# Mutations in a minibinder against a DinB superfamily protein

The starting design is an 81-residue minibinder that lies against a DinB superfamily protein from Bacteroidota, mainly through its first and fourth helices. Structures and outcomes here are all computed, and none comes from an experiment.

Target sequence, possibly one domain of the protein: MHPHLQKLFDTIEKQKQDLLRQIESHSSAQLQQSPPGKWSLGQVYAHLIASEQLSVQYLRKKYLGIETQPPTGIIEELKMLILVISQRLPFKFKAPKVVTDHTASFKSQEEIAQAWNQTRQELKEVLDGFQDHHLSKKVYKHPVAGKLNIQQALRFFREHLIHHTPQIKKLLKQK

Starting binder: LSAYAVREIVEILLDKASGEISPEEAIDLAESLANDPDLSPEDRSDFSAHAIILKIDLANGDDDDDDDDEFQYYFFYNYYQ

Here is the predicted structure of the unmutated complex.
Amino acid sequence: MHPHLQKLFDTIEKQKQDLLRQIESHSSAQLQQSPPGKWSLGQVYAHLIASEQLSVQYLRKKYLGIETQPPTGIIEELKMLILVISQRLPFKFKAPKVVTDHTASFKSQEEIAQAWNQTRQELKEVLDGFQDHHLSKKVYKHPVAGKLNIQQALRFFREHLIHHTPQIKKLLKQK
Amino acid sequence: LSAYAVREIVEILLDKASGEISPEEAIDLAESLANDPDLSPEDRSDFSAHAIILKIDLANGDDDDDDDDEFQYYFFYNYYQ
Repeated sequence: MHPHLQKLFDTIEKQKQDLLRQIESHSSAQLQQSPPGKWSLGQVYAHLIASEQLSVQYLRKKYLGIETQPPTGIIEELKMLILVISQRLPFKFKAPKVVTDHTASFKSQEEIAQAWNQTRQELKEVLDGFQDHHLSKKVYKHPVAGKLNIQQALRFFREHLIHHTPQIKKLLKQK
Repeated sequence: LSAYAVREIVEILLDKASGEISPEEAIDLAESLANDPDLSPEDRSDFSAHAIILKIDLANGDDDDDDDDEFQYYFFYNYYQ
């Protein structure tokens, strides 16, 4: 893997491992318990996995055309700033159908870990295909951040985990 | 850049991506906010800049591109309310 991508991948791997550890003793009932009108722990983890899995499938497809893609520039950096700020604010949005349609129902921490580890192995395989001249090329379209390069895409994987961390911590405190 | 401006910018972008509004309608909304006398000068300036970026995106074909419409863009937000 390219060293710059390896560093970003290792960061999100550590975040995944920390999040999985936080639920390692939870029962199926505890994972499925939801406060009124809110997601359960299982649903939040399933959402994180579904978002990454769909992103990996998308990246795999966009990589096929990467050699002809233009590089990212200052506009993409500005849009990235908007996205990062929006991730740090307490906004809630209507879930798009594609996200809800691809969210699995997990019954145990072991199922969550297996699914997330599989998704991350697939991500690793995609990242292994990226070379120096690919790093600045547009490869990932986000509705807020526009067309991003692979490094910016991995930074959003990180920001998405950070975004959900307060939500997970609050759910971990429930009995 | 205020929390209000960020929220409105993100809402316009999500509505455009879902197809609820066209790219041209997104530009019109951003310009309407840029000219709203009830908003602060800073918010109006931010919406004016957003309208320019939306026009650049449209002119570059980023909204009508050969991107796969079967793969809706993946959202990294809290969705339950």

On binder helix 1, V6, V10, L13, L14 and A17 cover a hydrophobic patch that includes target I85, F91, F93, P143 and V144. Aromatic residues of helix 4 reach target W39, L54, Y58 and F93. In between, binder D57, D62 and D67 form salt bridges with target K79, K147 and K62, respectively.

Each mutant is built on and compared with the reference, the best design so far. Mutated positions always belong to the binder.

## L13I and N78K

The first mutant changes L to I at position 13 and N to K at position 78. L13 rests on target V144, while N78 lies against target H163 and forms a backbone hydrogen bond with it.

Predicted affinity is lower, and the mutant has no reliable placement on the target. A branched isoleucine may fit the helix less well, or a long, charged lysine may not suit the histidine's surroundings; the two effects cannot be separated.

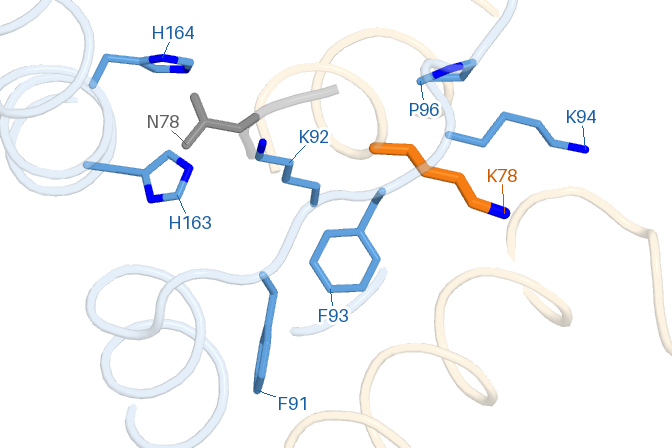
N78K overlaid on the reference pose near target F93, H163 and H164, with the old side chain gray, the new one orange and target residues blue. Each close-up shows one of several predicted models, with close polar atoms joined by dashes; only those that persist from model to model count as bonds in the text.

## F71N, Q72E and F76Y

Helix 4 receives F to N at position 71, Q to E at 72 and F to Y at 76. F71 lies on target Y58, Q72 has no consistent partner, and F76 grazes target H142.

The mutant comes out level in the prediction and is not kept. Neither N71 nor E72 holds a contact, while Y76 settles against target H142 and P143, with a backbone hydrogen bond to H142. That gain may offset the lost ring at 71.

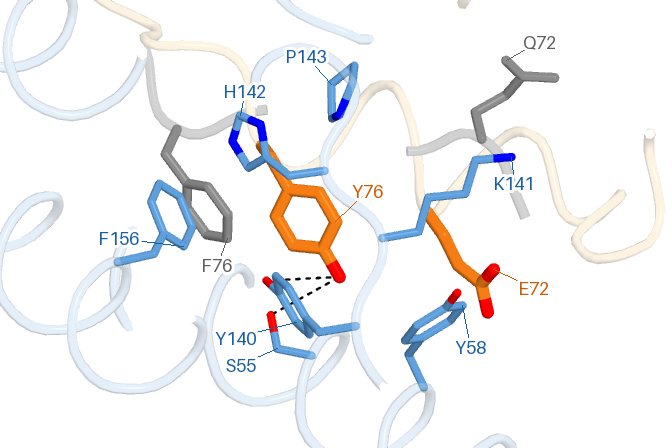
F76Y and Q72E near target Y58, H142 and P143, with the old binder overlaid on the new pose.

## E20W

This mutation is E to W at position 20, a loop residue with no lasting target contact.

The mutant comes out far behind in the prediction, with no dependable pose. Lost contacts cannot explain this. Trading a charge for a bulky ring may disturb the binder's own loop.

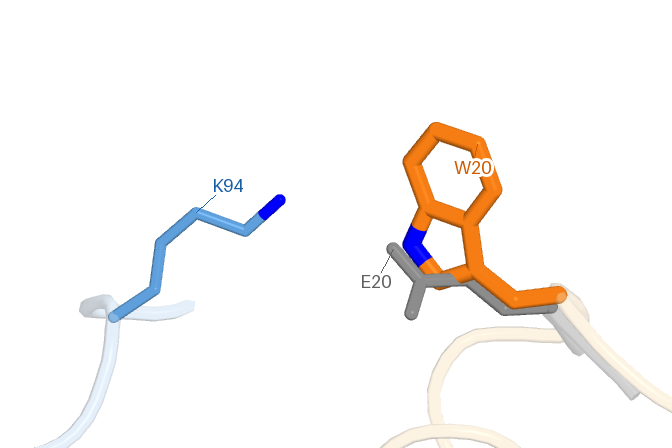
E20W overlaid on the reference pose, with target K94.

## F75S

The change is F to S at position 75, where the ring only brushes target S51 and P143.

Predicted affinity is essentially unchanged, so F75 stays. The serine hydrogen-bonds to target Y140 and touches H142 and F156, suggesting that a small polar group can substitute for a loosely seated ring in this pose.

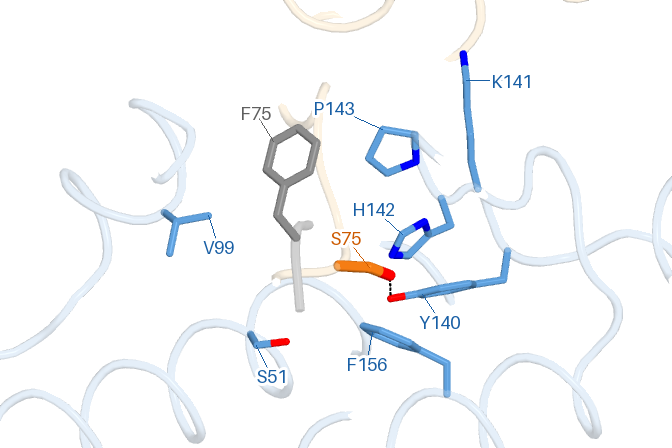
F75S among target S51, Y140, H142 and F156.

## D62E and F76L

This mutant combines D to E at position 62 with F to L at 76. Loop residue D62 pairs with target K147 and forms a backbone hydrogen bond with target K141. F76 has only light contact with target H142.

It comes out ahead in the prediction and becomes the reference. The longer E62 pairs with target K138 instead, despite approaching the like charge of target E76, and L76 forms a backbone hydrogen bond with H142. Binder Y74 moves from target L54 to P96, while binder F75 and Y80 gain target S51 and K92. The smaller leucine may help helix 4 settle, though either mutation could be responsible.

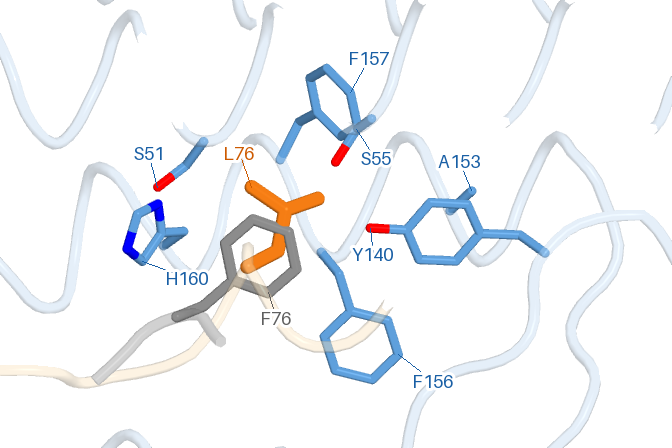
F76L near target S51, Y140, F156 and H160.

## Q72L

Next is Q to L at position 72, which in the current reference lies against target V98.

The prediction is a tie, and Q72 remains. Leucine leans on target K141, while binder Y80 loses target K92 and Q167. Extra hydrophobicity here seems to bring no net benefit.

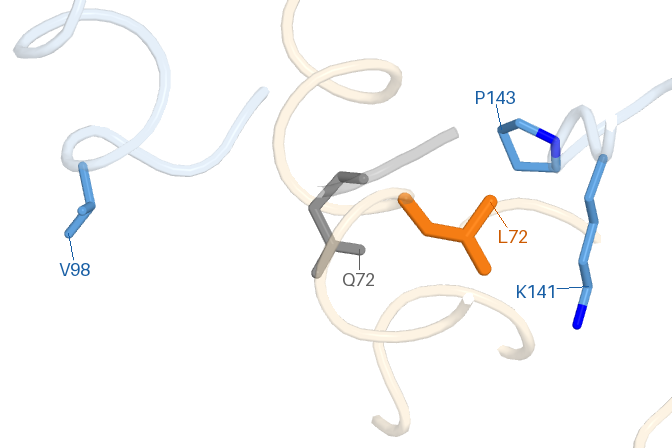
Q72L with target V98, K141 and P143.

## Y73Q, Y74R and Y79S

Three tyrosines in helix 4 change: Y to Q at position 73, Y to R at 74 and Y to S at 79. Y73 touches target P143, Y74 touches P96 and P143, and Y79 sits among target H47, F93, A95 and P96.

Predicted affinity is higher, and all three mutations carry forward. The binder shifts its pose. R74 lies along target L54, Q73 skims target V98, and S79 lightly touches several target residues, including F156, H160 and H163. Some contacts elsewhere disappear, so simple added packing does not explain the gain. Removing three large rings may let the crowded helix seat differently, but no single mutation can be credited.

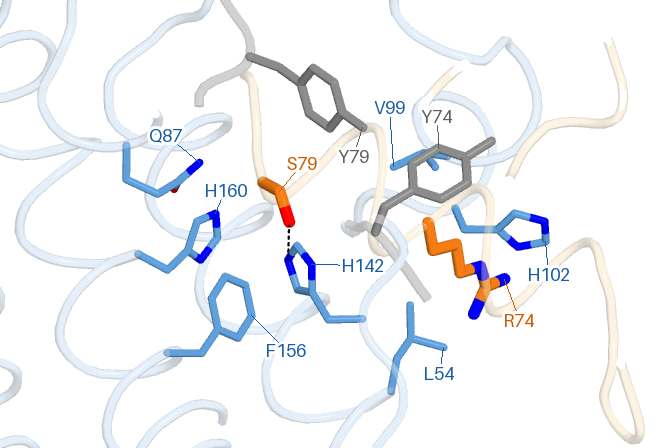
Y79S and Y74R near target L54, F156 and H160, with the old binder overlaid on the new pose.

## F71E and Y80F

Here the mutations are F to E at position 71 and Y to F at 80. F71 contacts target L54 and Y58. Y80 rests on target F93 and V144 and hydrogen-bonds to target S86.

Predicted affinity holds steady, and the reference stands. E71 hardly reaches L54, and F80 keeps the ring contacts without the hydrogen bond. Binder F75 and L76 gain target S51 and H142, which may compensate. For a second time, the ring at 71 appears dispensable.

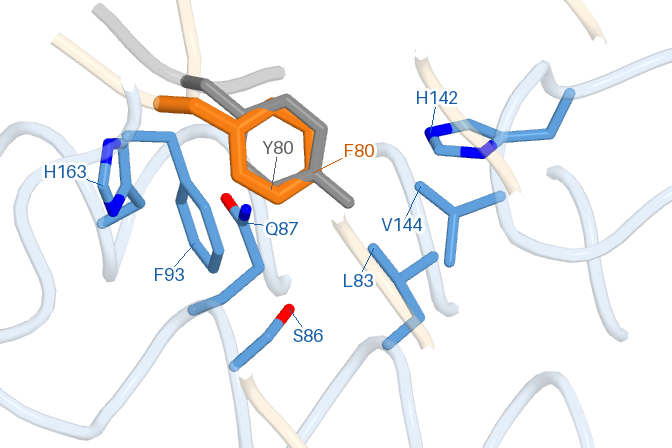
Y80F beside target S86, F93 and V144.

## E62D, Y77F and Q81N

This mutant carries E to D at position 62, Y to F at 77 and Q to N at 81. E62 pairs with target K138, Y77 lies on target A95, P96 and T100, and Q81 touches target W39.

It falls behind in the prediction and is dropped. The pose shifts, placing F77 among target L83, Q87, F93 and H163. D62 returns to target K147, and N81 hydrogen-bonds with target K38 and Q167. These new contacts do not explain the decline; the rearranged helix may simply fit less well.

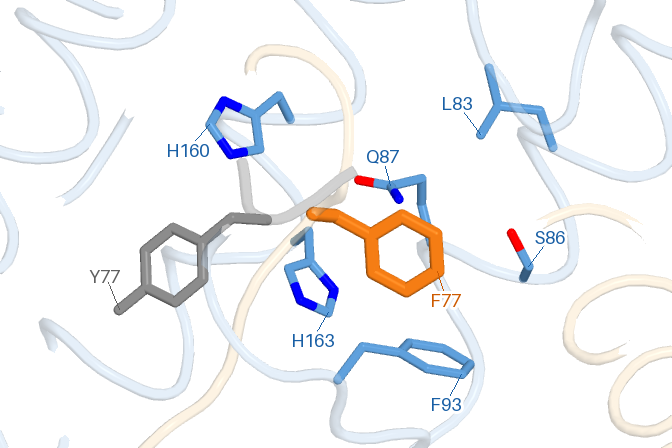
Y77F near target L83, Q87, F93 and H163, with the old binder overlaid on the new pose.

## L1K and D57G

The mutations are L to K at position 1 and D to G at 57. L1 brushes target I82 and I85, and D57, in helix 3, forms the salt bridge with target K79.

Predicted affinity is much lower, and the pose becomes uncertain. Glycine removes the charge pair and may loosen the helix, while lysine puts a charge beside hydrophobic residues. Either could contribute.

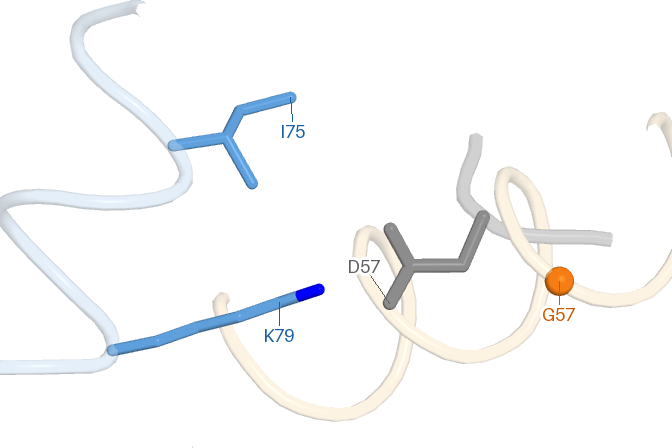
D57G overlaid on the reference pose, with target I75 and K79.

## E70K and Q73Y

Helix 4 takes E to K at position 70 and Q to Y at 73. E70 has no regular partner, and Q73 only skims target V98.

The prediction puts this mutant far behind, without a trustworthy pose. Reversing a charge next to the binder's acidic stretch may be unfavorable near the target's lysines. Tyrosine was accommodated at 73 in earlier designs, so any harm from it probably depends on the shifted pose or its changed neighbors.

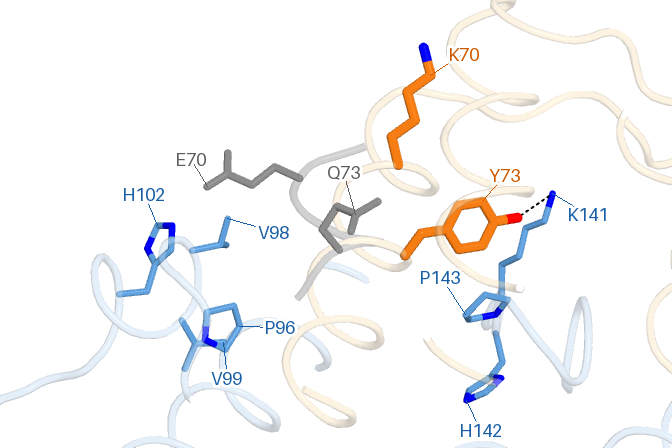
Q73Y and E70K near target V98, K141 and P143.

## A17I, E62D and Q81Y

This set is A to I at position 17, E to D at 62 and Q to Y at 81. The old residues contact target P143, K138 and W39, respectively.

Predicted affinity stays about the same, and none is adopted. I17 keeps P143, and D62 again pairs with target K147. Y81 spreads over target F93 through P96 and V99, with backbone hydrogen bonds to target H47 and H164, while binder L14 loses F93. A larger footprint at the terminus does not by itself ensure a gain.

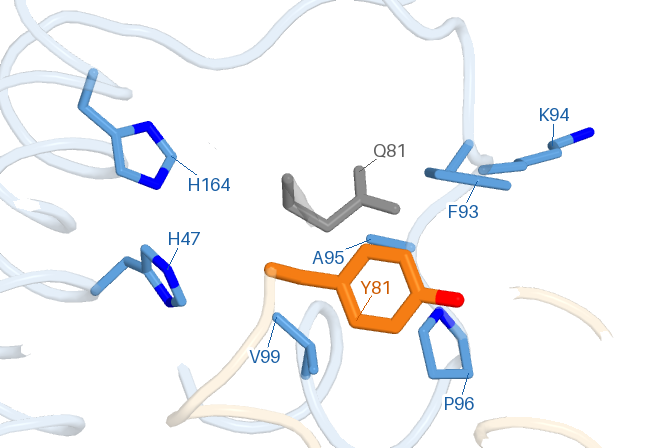
Q81Y among target H47, F93, P96 and H164.

## A3G and L14P

Helix 1 receives A to G at position 3 and L to P at 14. A3 grazes target L89 and F91, and L14 sits on target F93, P143 and V144.

Predicted affinity drops sharply, and no convincing pose emerges. Both replacements tend to destabilize helices. Proline is the likelier cause, since it removes a well-packed leucine and a backbone hydrogen-bond donor, but it is not tested alone.

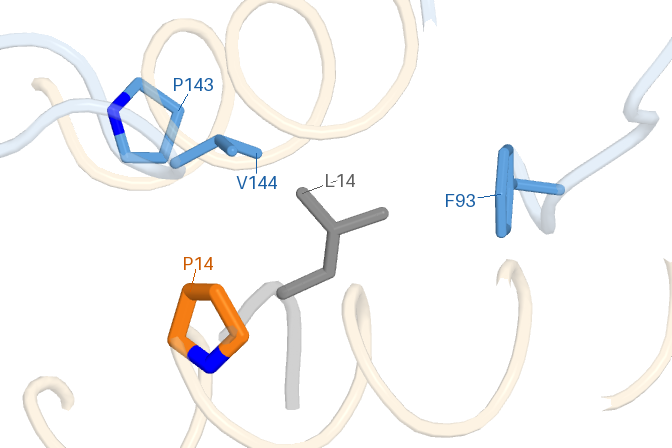
L14P overlaid on the reference pose, with target F93, P143 and V144.

## D65N

The mutation is D to N at position 65, in the acidic loop, where the aspartate makes only slight contact with target K141.

The mutant comes out ahead in the prediction and is the new reference. N65 hydrogen-bonds to K141, and binder E62 adds a backbone hydrogen bond to it. Binder D68 replaces D67 as the partner of target K61, and binder D69 hydrogen-bonds to target Y58, although binder F75 loses target Y140. Removing one charge from a run of aspartates may ease their mutual repulsion and let the segment align with its partners.

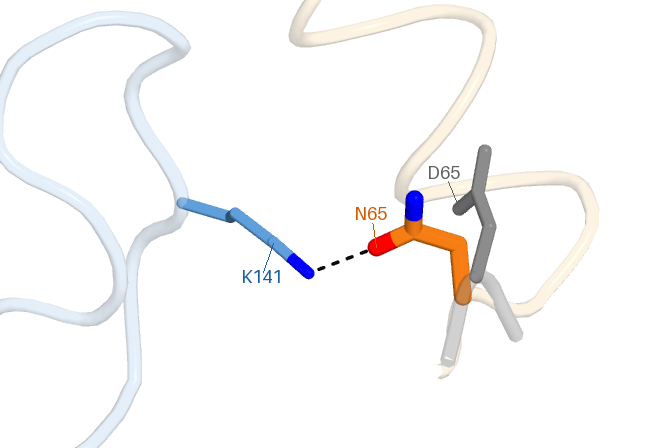
D65N beside target K141.

## N78Q and Y80F

This mutant pairs N to Q at position 78 with Y to F at 80. N78 now lies against target H47, and Y80 sits on target S86, F93 and V144, hydrogen-bonding to S86.

Predicted affinity is lower, so both are discarded. Q78 reaches the backbone of target T100, and F80 keeps F93 and V144 but loses S86. Hydrogen bonds from binder E62 to target K141 and binder Q72 to target S55 also disappear. Because F80 was tolerated earlier, suspicion falls on the longer residue at 78, though the background differs.

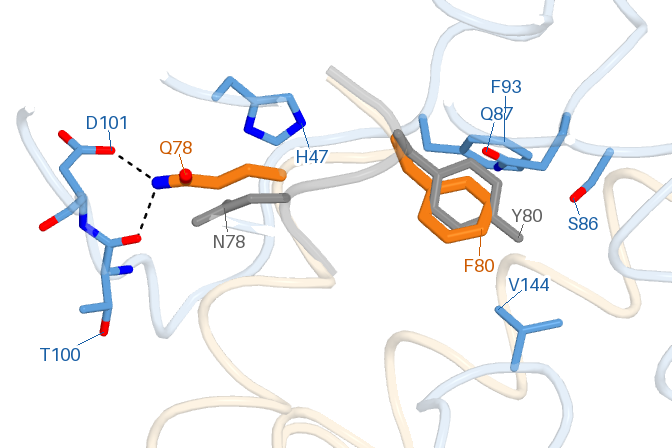
Y80F and N78Q near target H47, S86, F93 and T100.

## R7G and E62Y

The changes are R to G at position 7 and E to Y at 62. R7 lies across target F91 and F93 and hydrogen-bonds to the backbone of target K92. E62 pairs with target K138 and forms a backbone hydrogen bond with K141.

The mutant lands far behind in the prediction and is not kept. G7 scarcely reaches the two rings, and binder E11 loses F93. Y62 contacts target K141, H142, G146 and K147 but cannot form a salt bridge, and binder N65 loses its hydrogen bond. Both a weakened helix 1 and the missing charge are plausible causes.

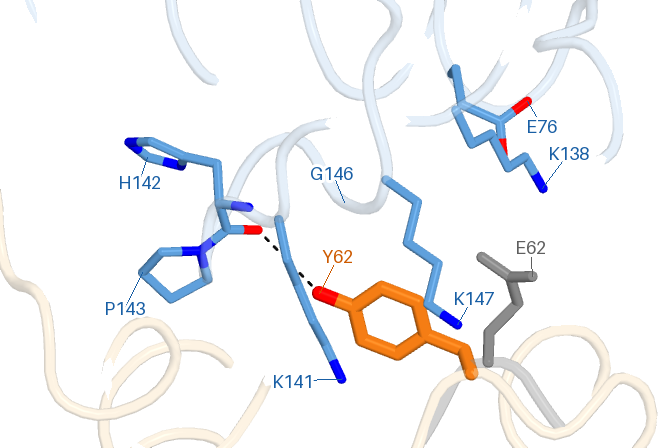
E62Y near target K138, K141, H142 and K147.

## The resulting design

The best design is the reference established by D65N. It carries D62E, D65N, Y73Q, Y74R, F76L and Y79S, has a confidently modelled interface, and comes out far ahead of the start in the prediction.

Final binder: LSAYAVREIVEILLDKASGEISPEEAIDLAESLANDPDLSPEDRSDFSAHAIILKIDLANGEDDNDDDDEFQQRFLYNSYQ

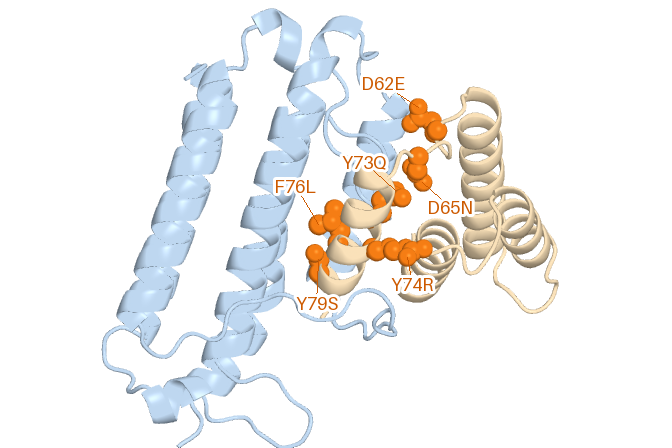
The final complex, with the target pale blue, the binder pale orange and side chains that differ from the start as orange spheres.

## What the target wants from a binder

The predictions favor an intact helix 1, with hydrophobic residues at binder positions 6, 10, 13 and 14 covering the patch around target F91, F93, P143 and V144, and R7 lying across the two rings.

Along the target's lysines, they favor acidic partners: binder D57 for K79, E62 for K138, and D66, D68 and D69 for K61 and K62. Aspartate at 62 can also serve. A neutral amide at 65, facing target K141, is the only improvement traced to a single mutation.

In helix 4, they favor a mixture of sizes: binder L76 against target Y140, H142, P143 and F156, a small S79 by target H160 and H163, and a ring at 80 on target F93 and V144. Polar Q73 and R74 arrive together with S79, so their separate value is unknown. Positions 71 and 72 appear permissive.

The predictions disfavor mutants with glycine or proline in the helices, a longer side chain at 78, or the pairing of K70 with Y73, although each of these involves more than one change. Tryptophan at 20 is disfavored on its own, so even a position without target contacts cannot be assumed free to vary.